Mutating a minibinder against a transcriptional regulator

A histidine sits among arginines on one helix of the target, a transcriptional regulator, offering a ring that can both pack and hydrogen-bond amid positive charge. The starting binder against this site had 70 residues and three helices. Nothing was measured in a lab: every structure and outcome here was computed.

Target: MSEERPRYQERPSRLPGAVVWTWDAPDRPPREPRSVLPDGCMDLIRTGGRLVVAGPDTHAFQVAPGDRGSCAAIRFAPGTAPVLLGVPAHELRDHRAELADLWPAAAVRRLTERLDEAADPAAALERFALDRIAETGPPDPRTVAVAEALRRGGSVAATAAETGLGARRLHRLSLAAFGYGPKTLARILRLQRALALIRTGLPYAEAACAAGCTDQAHLVREMRALAGTTLGAYFSPGDPVGVAGAAGEAGAAGEAGANSETPHPSGSSTTA

Starting binder: DDDEEDYRIMQRLFRKLFEAIGDENPELREELERLFDRFERLFSDDADDEAWMDFFDAYEEFFRRYFRRR

Co-folded model of the target and the binder:
């Protein structure tokens, strides 16, 4: 029998670029707040009998110690959630909203009932997203192209040239799809690349350069600006009793050390 | 049509920022007023892409500074 199942679990979705994840709340909530870092994504989260949309973050989101219940969620690739939800991303920037405030009550009730009846609510959320994309169609191909170019470390100028968008069109597209401008998305994705490299064991200076920062000091400034903390604090062992994984890639609380933690639970908070 | 939509979206975003800042931080509000005046001039002057990219960088940096104070 599995005796120590991780509280945070995730798997790739059949929806391209999406991740299905779950979090099992501990019986005793942690004393310290948890920080959820920006990642360019939006999430649809089932928690406490409610459906919550986590909008795109420009700064770390703090989850209060008592506010985190168990949840199942789907995290969408940048640009996908606005299409499926019918809400431009900038309307939800740095916010958590109940789906009931965005959709007709009957639709929310039908989805809630489906999830309540499902043996696997996370799989049911994924099924819902797949059904929804079949109805709405995929994101604008230019949205996909912009996100992919910036994920690879391309400049905003190069991305504008590749897509044939002028500055105003690129910014408008980025607001609707990502919630902010393309340079902000680029900074967030660069930070996420650097953090991922550090998790594989690269020294900070090497990870900074490989991710596209000029040096370690540049990465340190970006970590403070976007996450409100330092690399040392983020990756250091936390209190011995911390509930690891509540903030996803926050492995800083991890005494376990070897646990694979990814930068995914950006929308795990339950209320706005 | 596209020009009108661009203007409308930005005007709405500026309005939300003015409302969020209120009168509590007059220096920050004054910065936002100058940024809005710059937006209006660039739009009126039919500015080129380079000027618009510089403006959008400033706008996004202003927004980030505002939230960092929270």
């Amino acid at each position: 029998m599995s005796e120590e199942r991780p509280r945070y679990q995730e798997r790739p979705s059949r929806l391209p670029g999406a991740v299905v994840w779950t979090w099992d709340a501990p019986d005793r909530p942690p004393r310290e707040p948890r920080s959820v870092l920006p990642d360019g994504c939006m999430d649809l989260i089932r928690t406490g009998g409610r459906l919550v949309v986590a909008g795109p973050d420009t700064h770390a989101f703090q989850v209060a110690p008592g506010d985190r219940g168990s949840c199942a969620a789907i995290r969408f690739a940048p640009g996908t959630a606005p299409v499926l939800l019918g809400v431009p991303a900038h309307e939800l920037r740095d916010h958590r909203a109940e789906l009931a405030d965005l959709w007709p009550a009957a639709a929310v009730r039908r989805l809630t009932e489906r999830l309540d009846e499902a043996a696997d609510p996370a799989a049911a959320l994924e099924r819902f997203a797949l059904d929804r994309i079949a109805e709405t169609g995929p994101p604008d191909p230019r949205t996909v192209a912009v996100a992919e170019a910036l994920r690879r470390g391309g400049s905003v100028a190069a991305t504008a040239a590749e897509t044939g968008l002028g500055a105003r069109r690129l910014h408008r597209l980025s607001l609707a799809a990502f919630g902010y401008g393309p340079k902000t998305l680029a900074r967030i994705l660069r930070l996420q690349r650097a953090l991922a490299l550090i998790r594989t064991g690269l020294p900070y200076a090497e990870a900074a350069c490989a991710a596209g920062c000029t040096d370690q000091a540049h990465l340190v400034r970006e970590m403070r600006a976007l996450a409100g903390t330092t690399l040392g604090a983020y990756f250091s062992p936390g209190d011995p009793v911390g509930v690891a994984g509540a903030a996803g890639e926050a492995g800083a609380a991890g005494e376990a050390g070897a646990n694979s933690e990814t930068p995914h639970p950006s929308g795990s908070s339950t209320t706005a | 049509d596209d020009d009108e939509e661009d203007y409308r979206i930005m005007q709405r975003l500026f309005r939300k920022l003015f409302e969020a800042i209120g009168d509590e931080n007059p220096e920050l509000r004054e910065e936002l007023e100058r940024l809005f005046d710059r937006f209006e001039r660039l739009f009126s002057d039919d500015a080129d892409d380079e000027a618009w990219m510089d403006f959008f960088d400033a706008y996004e940096e202003f927004f980030r500074r505002y939230f960092r104070r929270r």

Mutations were always in the binder, and each mutant was compared with its parent, the best design up to that point.

With Glu5 to Trp, Glu60 to Met and Phe67 to Thr, the predicted interface became far weaker. Glu5 had formed a salt bridge with the target's Arg172, Glu60 had hydrogen-bonded to its His171, Thr184 and Gly181 backbone, and Phe67 had rested on its His59 and Asp94. The mutant could not be placed reliably, and no single loss could be blamed.

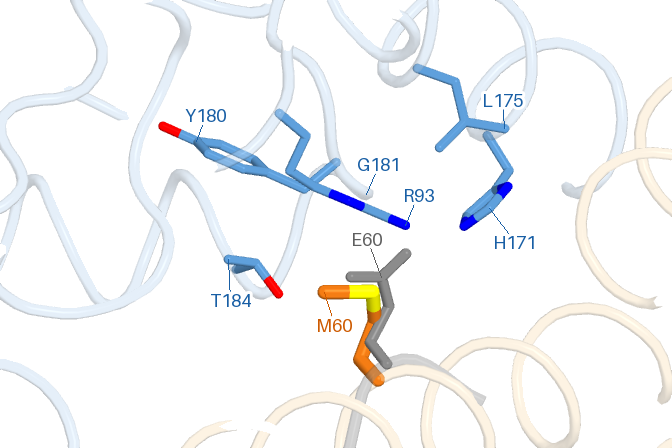
Glu60 to Met overlaid on the parent's pose near the target's His171, Gly181 and Thr184, with the old side chain gray, the new orange and target residues blue. Throughout, dashed lines are the polar contacts of just the one model drawn; the text goes by what most predictions agree on, which may be fewer bonds.

The mutant with Asp49 to Glu and Glu61 to Ile was a far worse predicted binder than the parent. Asp49, on helix 3, had lain against the target's Gly166 and hydrogen-bonded to its Ala167 backbone, while Glu61 only grazed its Arg187. A longer acid may have fitted that backbone poorly.

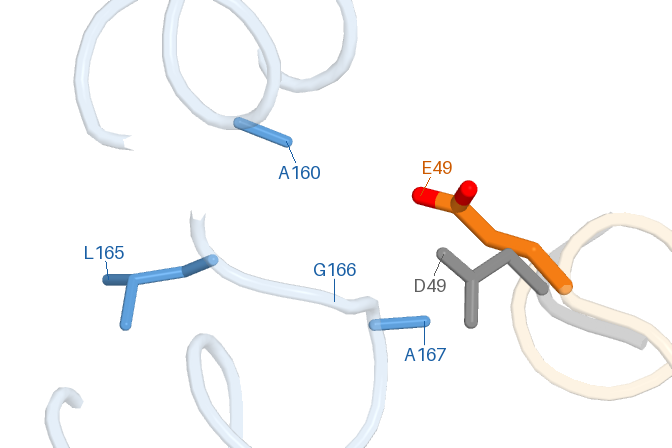
Asp49 to Glu overlaid on the parent's pose near the target's Gly166 and Ala167.

Phe43 to Lys with Glu60 to Leu was predicted to underperform the parent badly. Phe43, on helix 2, had only brushed the target's Arg168, where lysine might be repelled. Leucine, like methionine, could not supply the side-chain hydrogen bonds of Glu60.

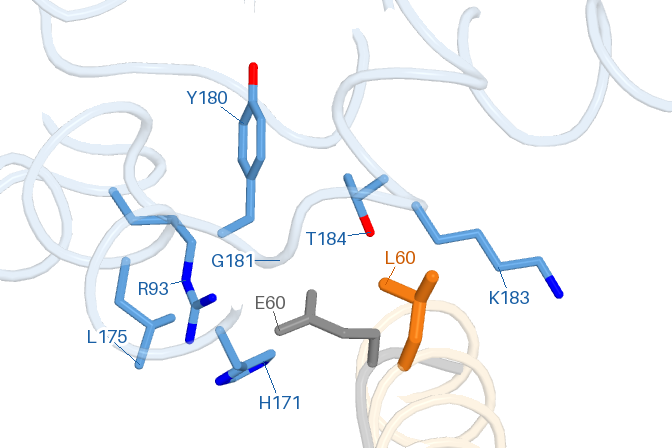
Glu60 to Leu overlaid on the parent's pose near the target's His171, Gly181 and Thr184.

Under Phe56 to Asn, the modelled interface weakened greatly. The ring had packed from helix 3 against the target's Arg168 and His171. A small amide probably could not replace that broad face, and no convincing complex emerged.

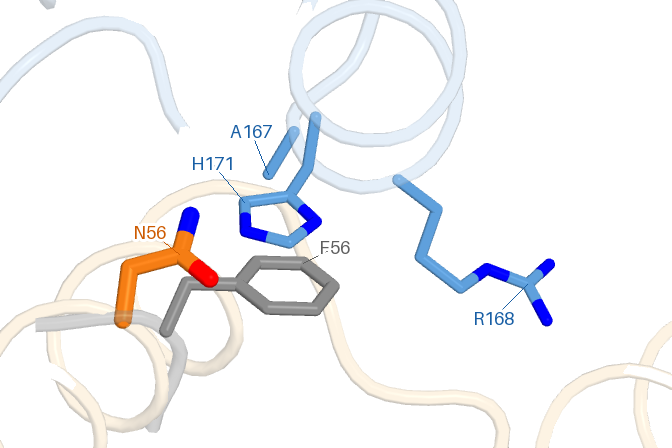
Phe56 to Asn overlaid on the parent's pose near the target's Arg168 and His171.

Asp2 to Arg with Phe67 to Tyr gave a much poorer predicted binder. Asp2, ahead of helix 1, had paired with the target's Arg169 and Arg172, so reversing its charge plausibly caused repulsion. The effect of the added hydroxyl at position 67 could not be separated.

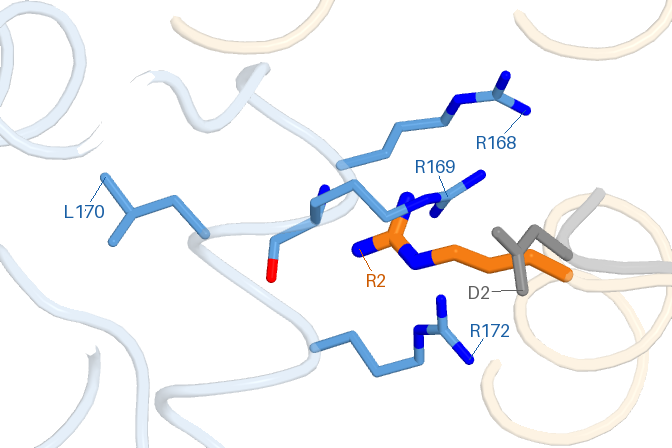
Asp2 to Arg overlaid on the parent's pose near the target's Arg169 and Arg172.

Asp6 to Tyr fell far below the parent in the prediction. Asp6, on helix 1, had bridged the target's Arg168 and Arg172. Neutral tyrosine gave up those salt bridges, and in this background no dependable pose appeared.

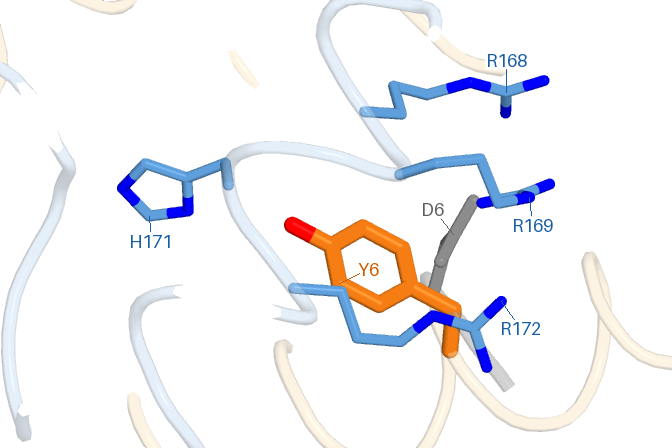
Asp6 to Tyr overlaid on the parent's pose near the target's Arg168 and Arg172.

With Met10 to Val, Phe56 to Ser and Phe67 to Leu, the computed interface was much weaker. Met10 had lightly touched the target's His171 and Leu175, and both phenylalanines had packed on the target. Losing the ring at position 56 again may have been enough.

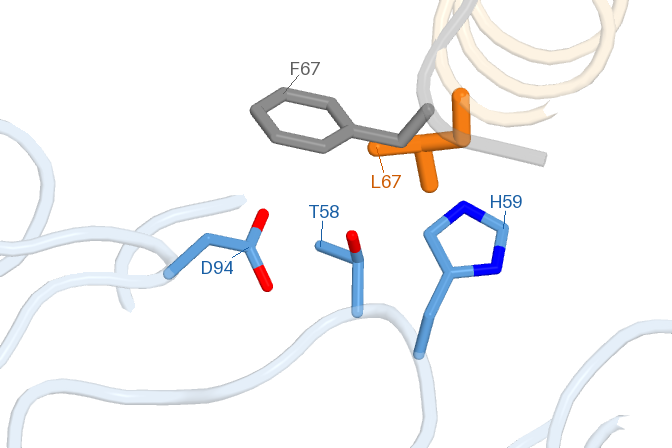
Phe67 to Leu overlaid on the parent's pose near the target's Thr58, His59 and Asp94.

The mutant with Ile9 to Gln and Leu13 to Lys was expected to bind far worse than the parent. These helix 1 residues had lain on the target's Arg172 and Leu175, respectively. Polar replacements probably spoiled a hydrophobic patch.

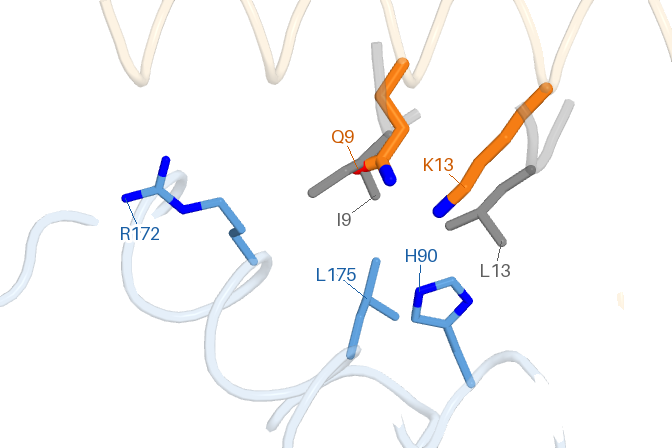
Ile9 to Gln and Leu13 to Lys near the target's His90, Arg172 and Leu175.

Trp52 to Phe underperformed the parent by a wide predicted margin. Trp52 had packed on the target's Arg168. Aromatic character alone did not suffice, perhaps because the larger indole covers an arginine better.

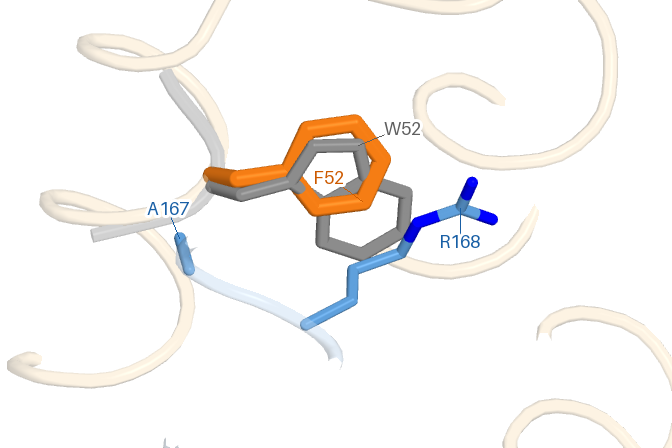
Trp52 to Phe overlaid on the parent's pose near the target's Ala167 and Arg168.

Under Asp49 to Glu and Tyr59 to Ala, the predicted interface weakened sharply. Asp49 had gripped the target's Ala167 backbone, whereas Tyr59, also on helix 3, scarcely reached its Arg93. Either mutation could have been responsible.

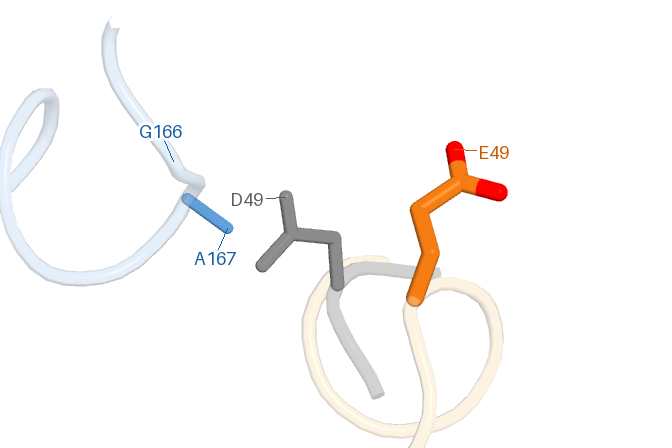
Asp49 to Glu overlaid on the parent's pose near the target's Gly166 and Ala167.

Asp6 to Glu made a worse predicted binder, though the drop was more moderate. Glutamate kept the charge that had paired with the target's Arg168 and Arg172, yet the pose became uncertain, suggesting that geometry mattered as well.

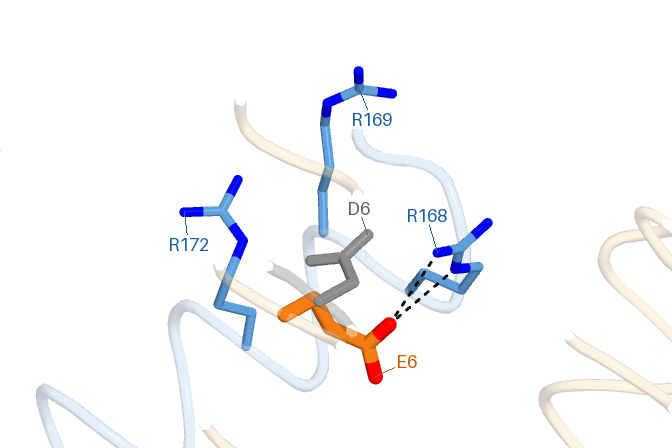
Asp6 to Glu near the target's Arg168, Arg169 and Arg172.

Glu5 to Trp with Asp49 to Val was computed to perform far below the parent. Tryptophan could not form a salt bridge with the target's Arg172, nor could valine's side chain hydrogen-bond to its Ala167. Either loss might have unsettled the complex.

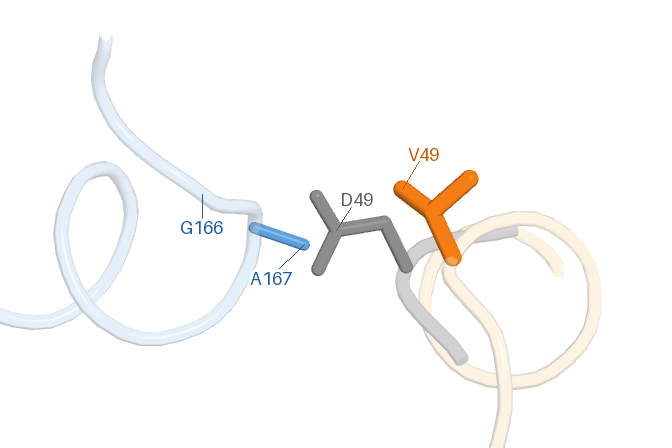
Asp49 to Val overlaid on the parent's pose near the target's Gly166 and Ala167.

With Tyr59 to Ile, the modelled interface became far weaker. Tyrosine's marginal contact with the target's Arg93 did not explain so large an effect.

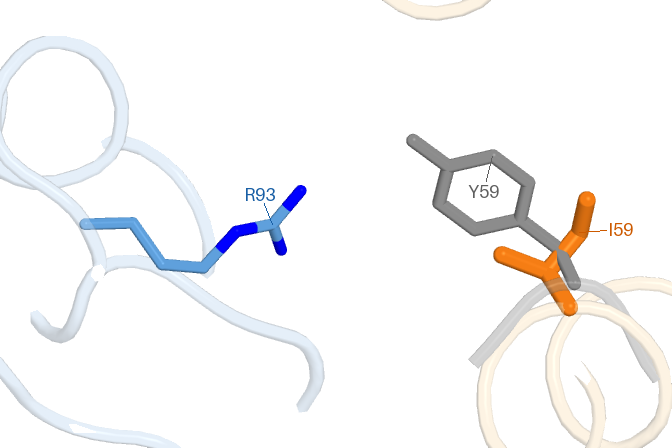
Tyr59 to Ile overlaid on the parent's pose near the target's Arg93.

The mutant with Asp6 to Tyr, Glu61 to Asp and Phe67 to Asn was a far better predicted binder and became the parent. In place of the old salt bridges, Tyr6 packed on the target's Arg168, His171, Arg172 and Leu175 and hydrogen-bonded to His171. Asn67 traded packing for a hydrogen bond to the target's Thr58 backbone, and Asp61 made no lasting contact.

Elsewhere, the binder's Asp46 paired with the target's Arg168, Ile9 settled on His90 and Met10 on His171, while Glu60 lost its bond to His171. Since Asp6 to Tyr alone had fared badly, the gain evidently needed one or both companion mutations.

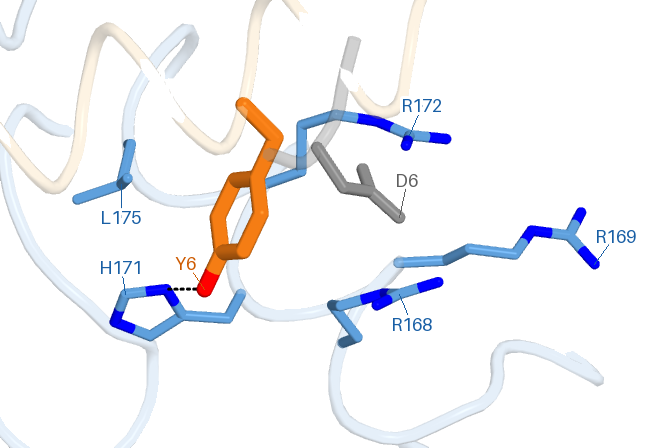
Asp6 to Tyr near the target's Arg168, His171, Arg172 and Leu175.

Tyr59 to Trp was predicted to underperform the new parent greatly. Tyr59 still only skimmed the target's Arg93, so the contacts again offered no explanation. It may instead have supported the binder's own fold.

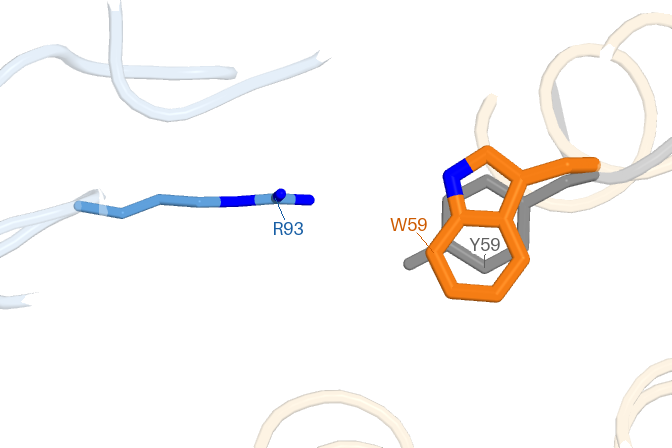
Tyr59 to Trp overlaid on the parent's pose near the target's Arg93.

Under Met53 to Phe, the predicted interface became stronger, and the mutation was kept. Methionine had touched the target's Ala167, and the ring reached its Val156 too, probably covering this nonpolar patch more fully. The binder's Trp52 also gained contact with Ala167, although Phe56 slipped off the target's Arg168 and Arg68 off its Ala225.

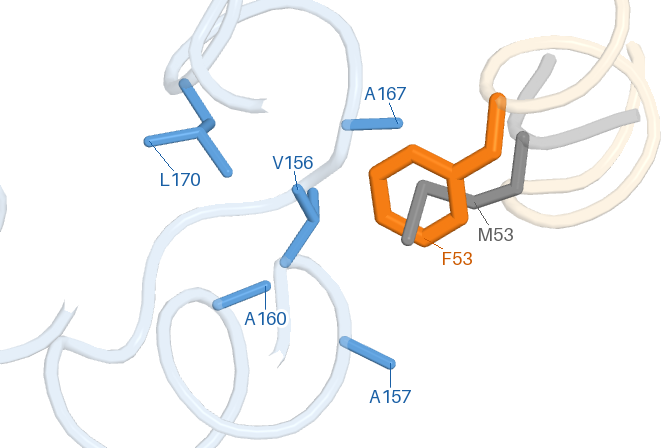
Met53 to Phe near the target's Val156, Ala160 and Ala167.

Leu17 to Gln with Phe63 to Glu gave a better predicted binder, and both were carried forward. Phe63 had packed on the target's Arg93, whereas Glu63 formed a salt bridge with it. Leu17 had made no regular contact, and Gln17 just reached that arginine. The charge pair was the likelier cause, but neither mutation was tried alone.

Meanwhile, the binder's Phe53 extended to the target's Ala160, Phe56 returned to Arg168 and Glu60 packed on Gly181. Asp2 lost its bridge to Arg169, and Asp49 and Trp52 stopped packing on Ala167.

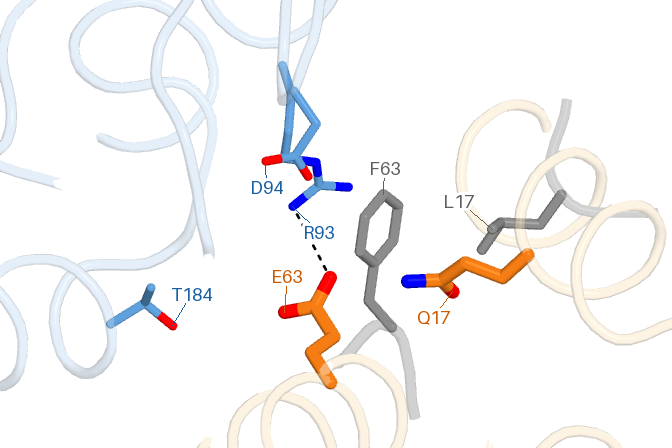
Phe63 to Glu and Leu17 to Gln near the target's Arg93, Asp94 and Thr184.

That mutant was the best overall, with a confidently modelled interface predicted to be far better than the starting one. It carried Tyr6, Gln17, Phe53, Asp61, Glu63 and Asn67.

Final binder: DDDEEYYRIMQRLFRKQFEAIGDENPELREELERLFDRFERLFSDDADDEAWFDFFDAYEDFERRYNRRR

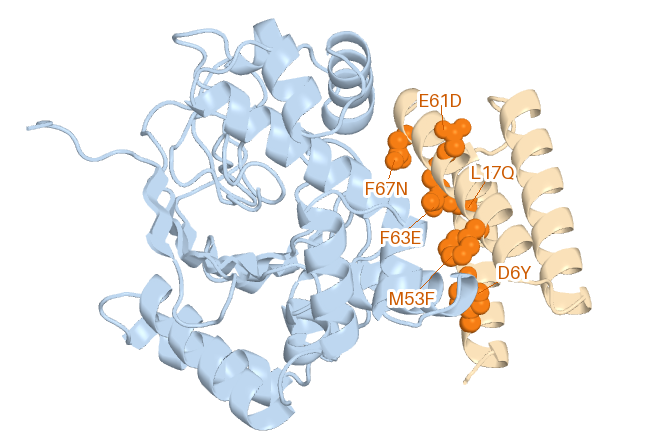
The final complex, with the target pale blue, the binder pale orange and the side chains that differ from the start as orange spheres.

The predictions favored aromatic cover for the target's Arg168, His171 and Arg172, supplied by the binder's Trp52, Phe56 and Tyr6, the last only alongside Asp61 and Asn67. Around these rings, the binder's Asp2, Asp3, Glu5 and Asp46 paired with the arginines, and its Ile9, Met10 and Leu13 provided nonpolar packing. Phe53 suited the target's Val156, Ala160 and Ala167.

Elsewhere on helix 3, the models favored polar partners: Asp49 for the target's Ala167 backbone, Asp57 for its Lys183, Glu60 for its Thr184, Glu63 for its Arg93 and Asn67 for its Thr58. They argued against shrinking the binder's Trp52 or Phe56, or replacing Tyr59 despite its slight contact. With less certainty, because the mutations came in groups, they also disfavored positive charge at position 2, polar residues at 9 and 13, and replacing Glu5, Asp49 or Glu60.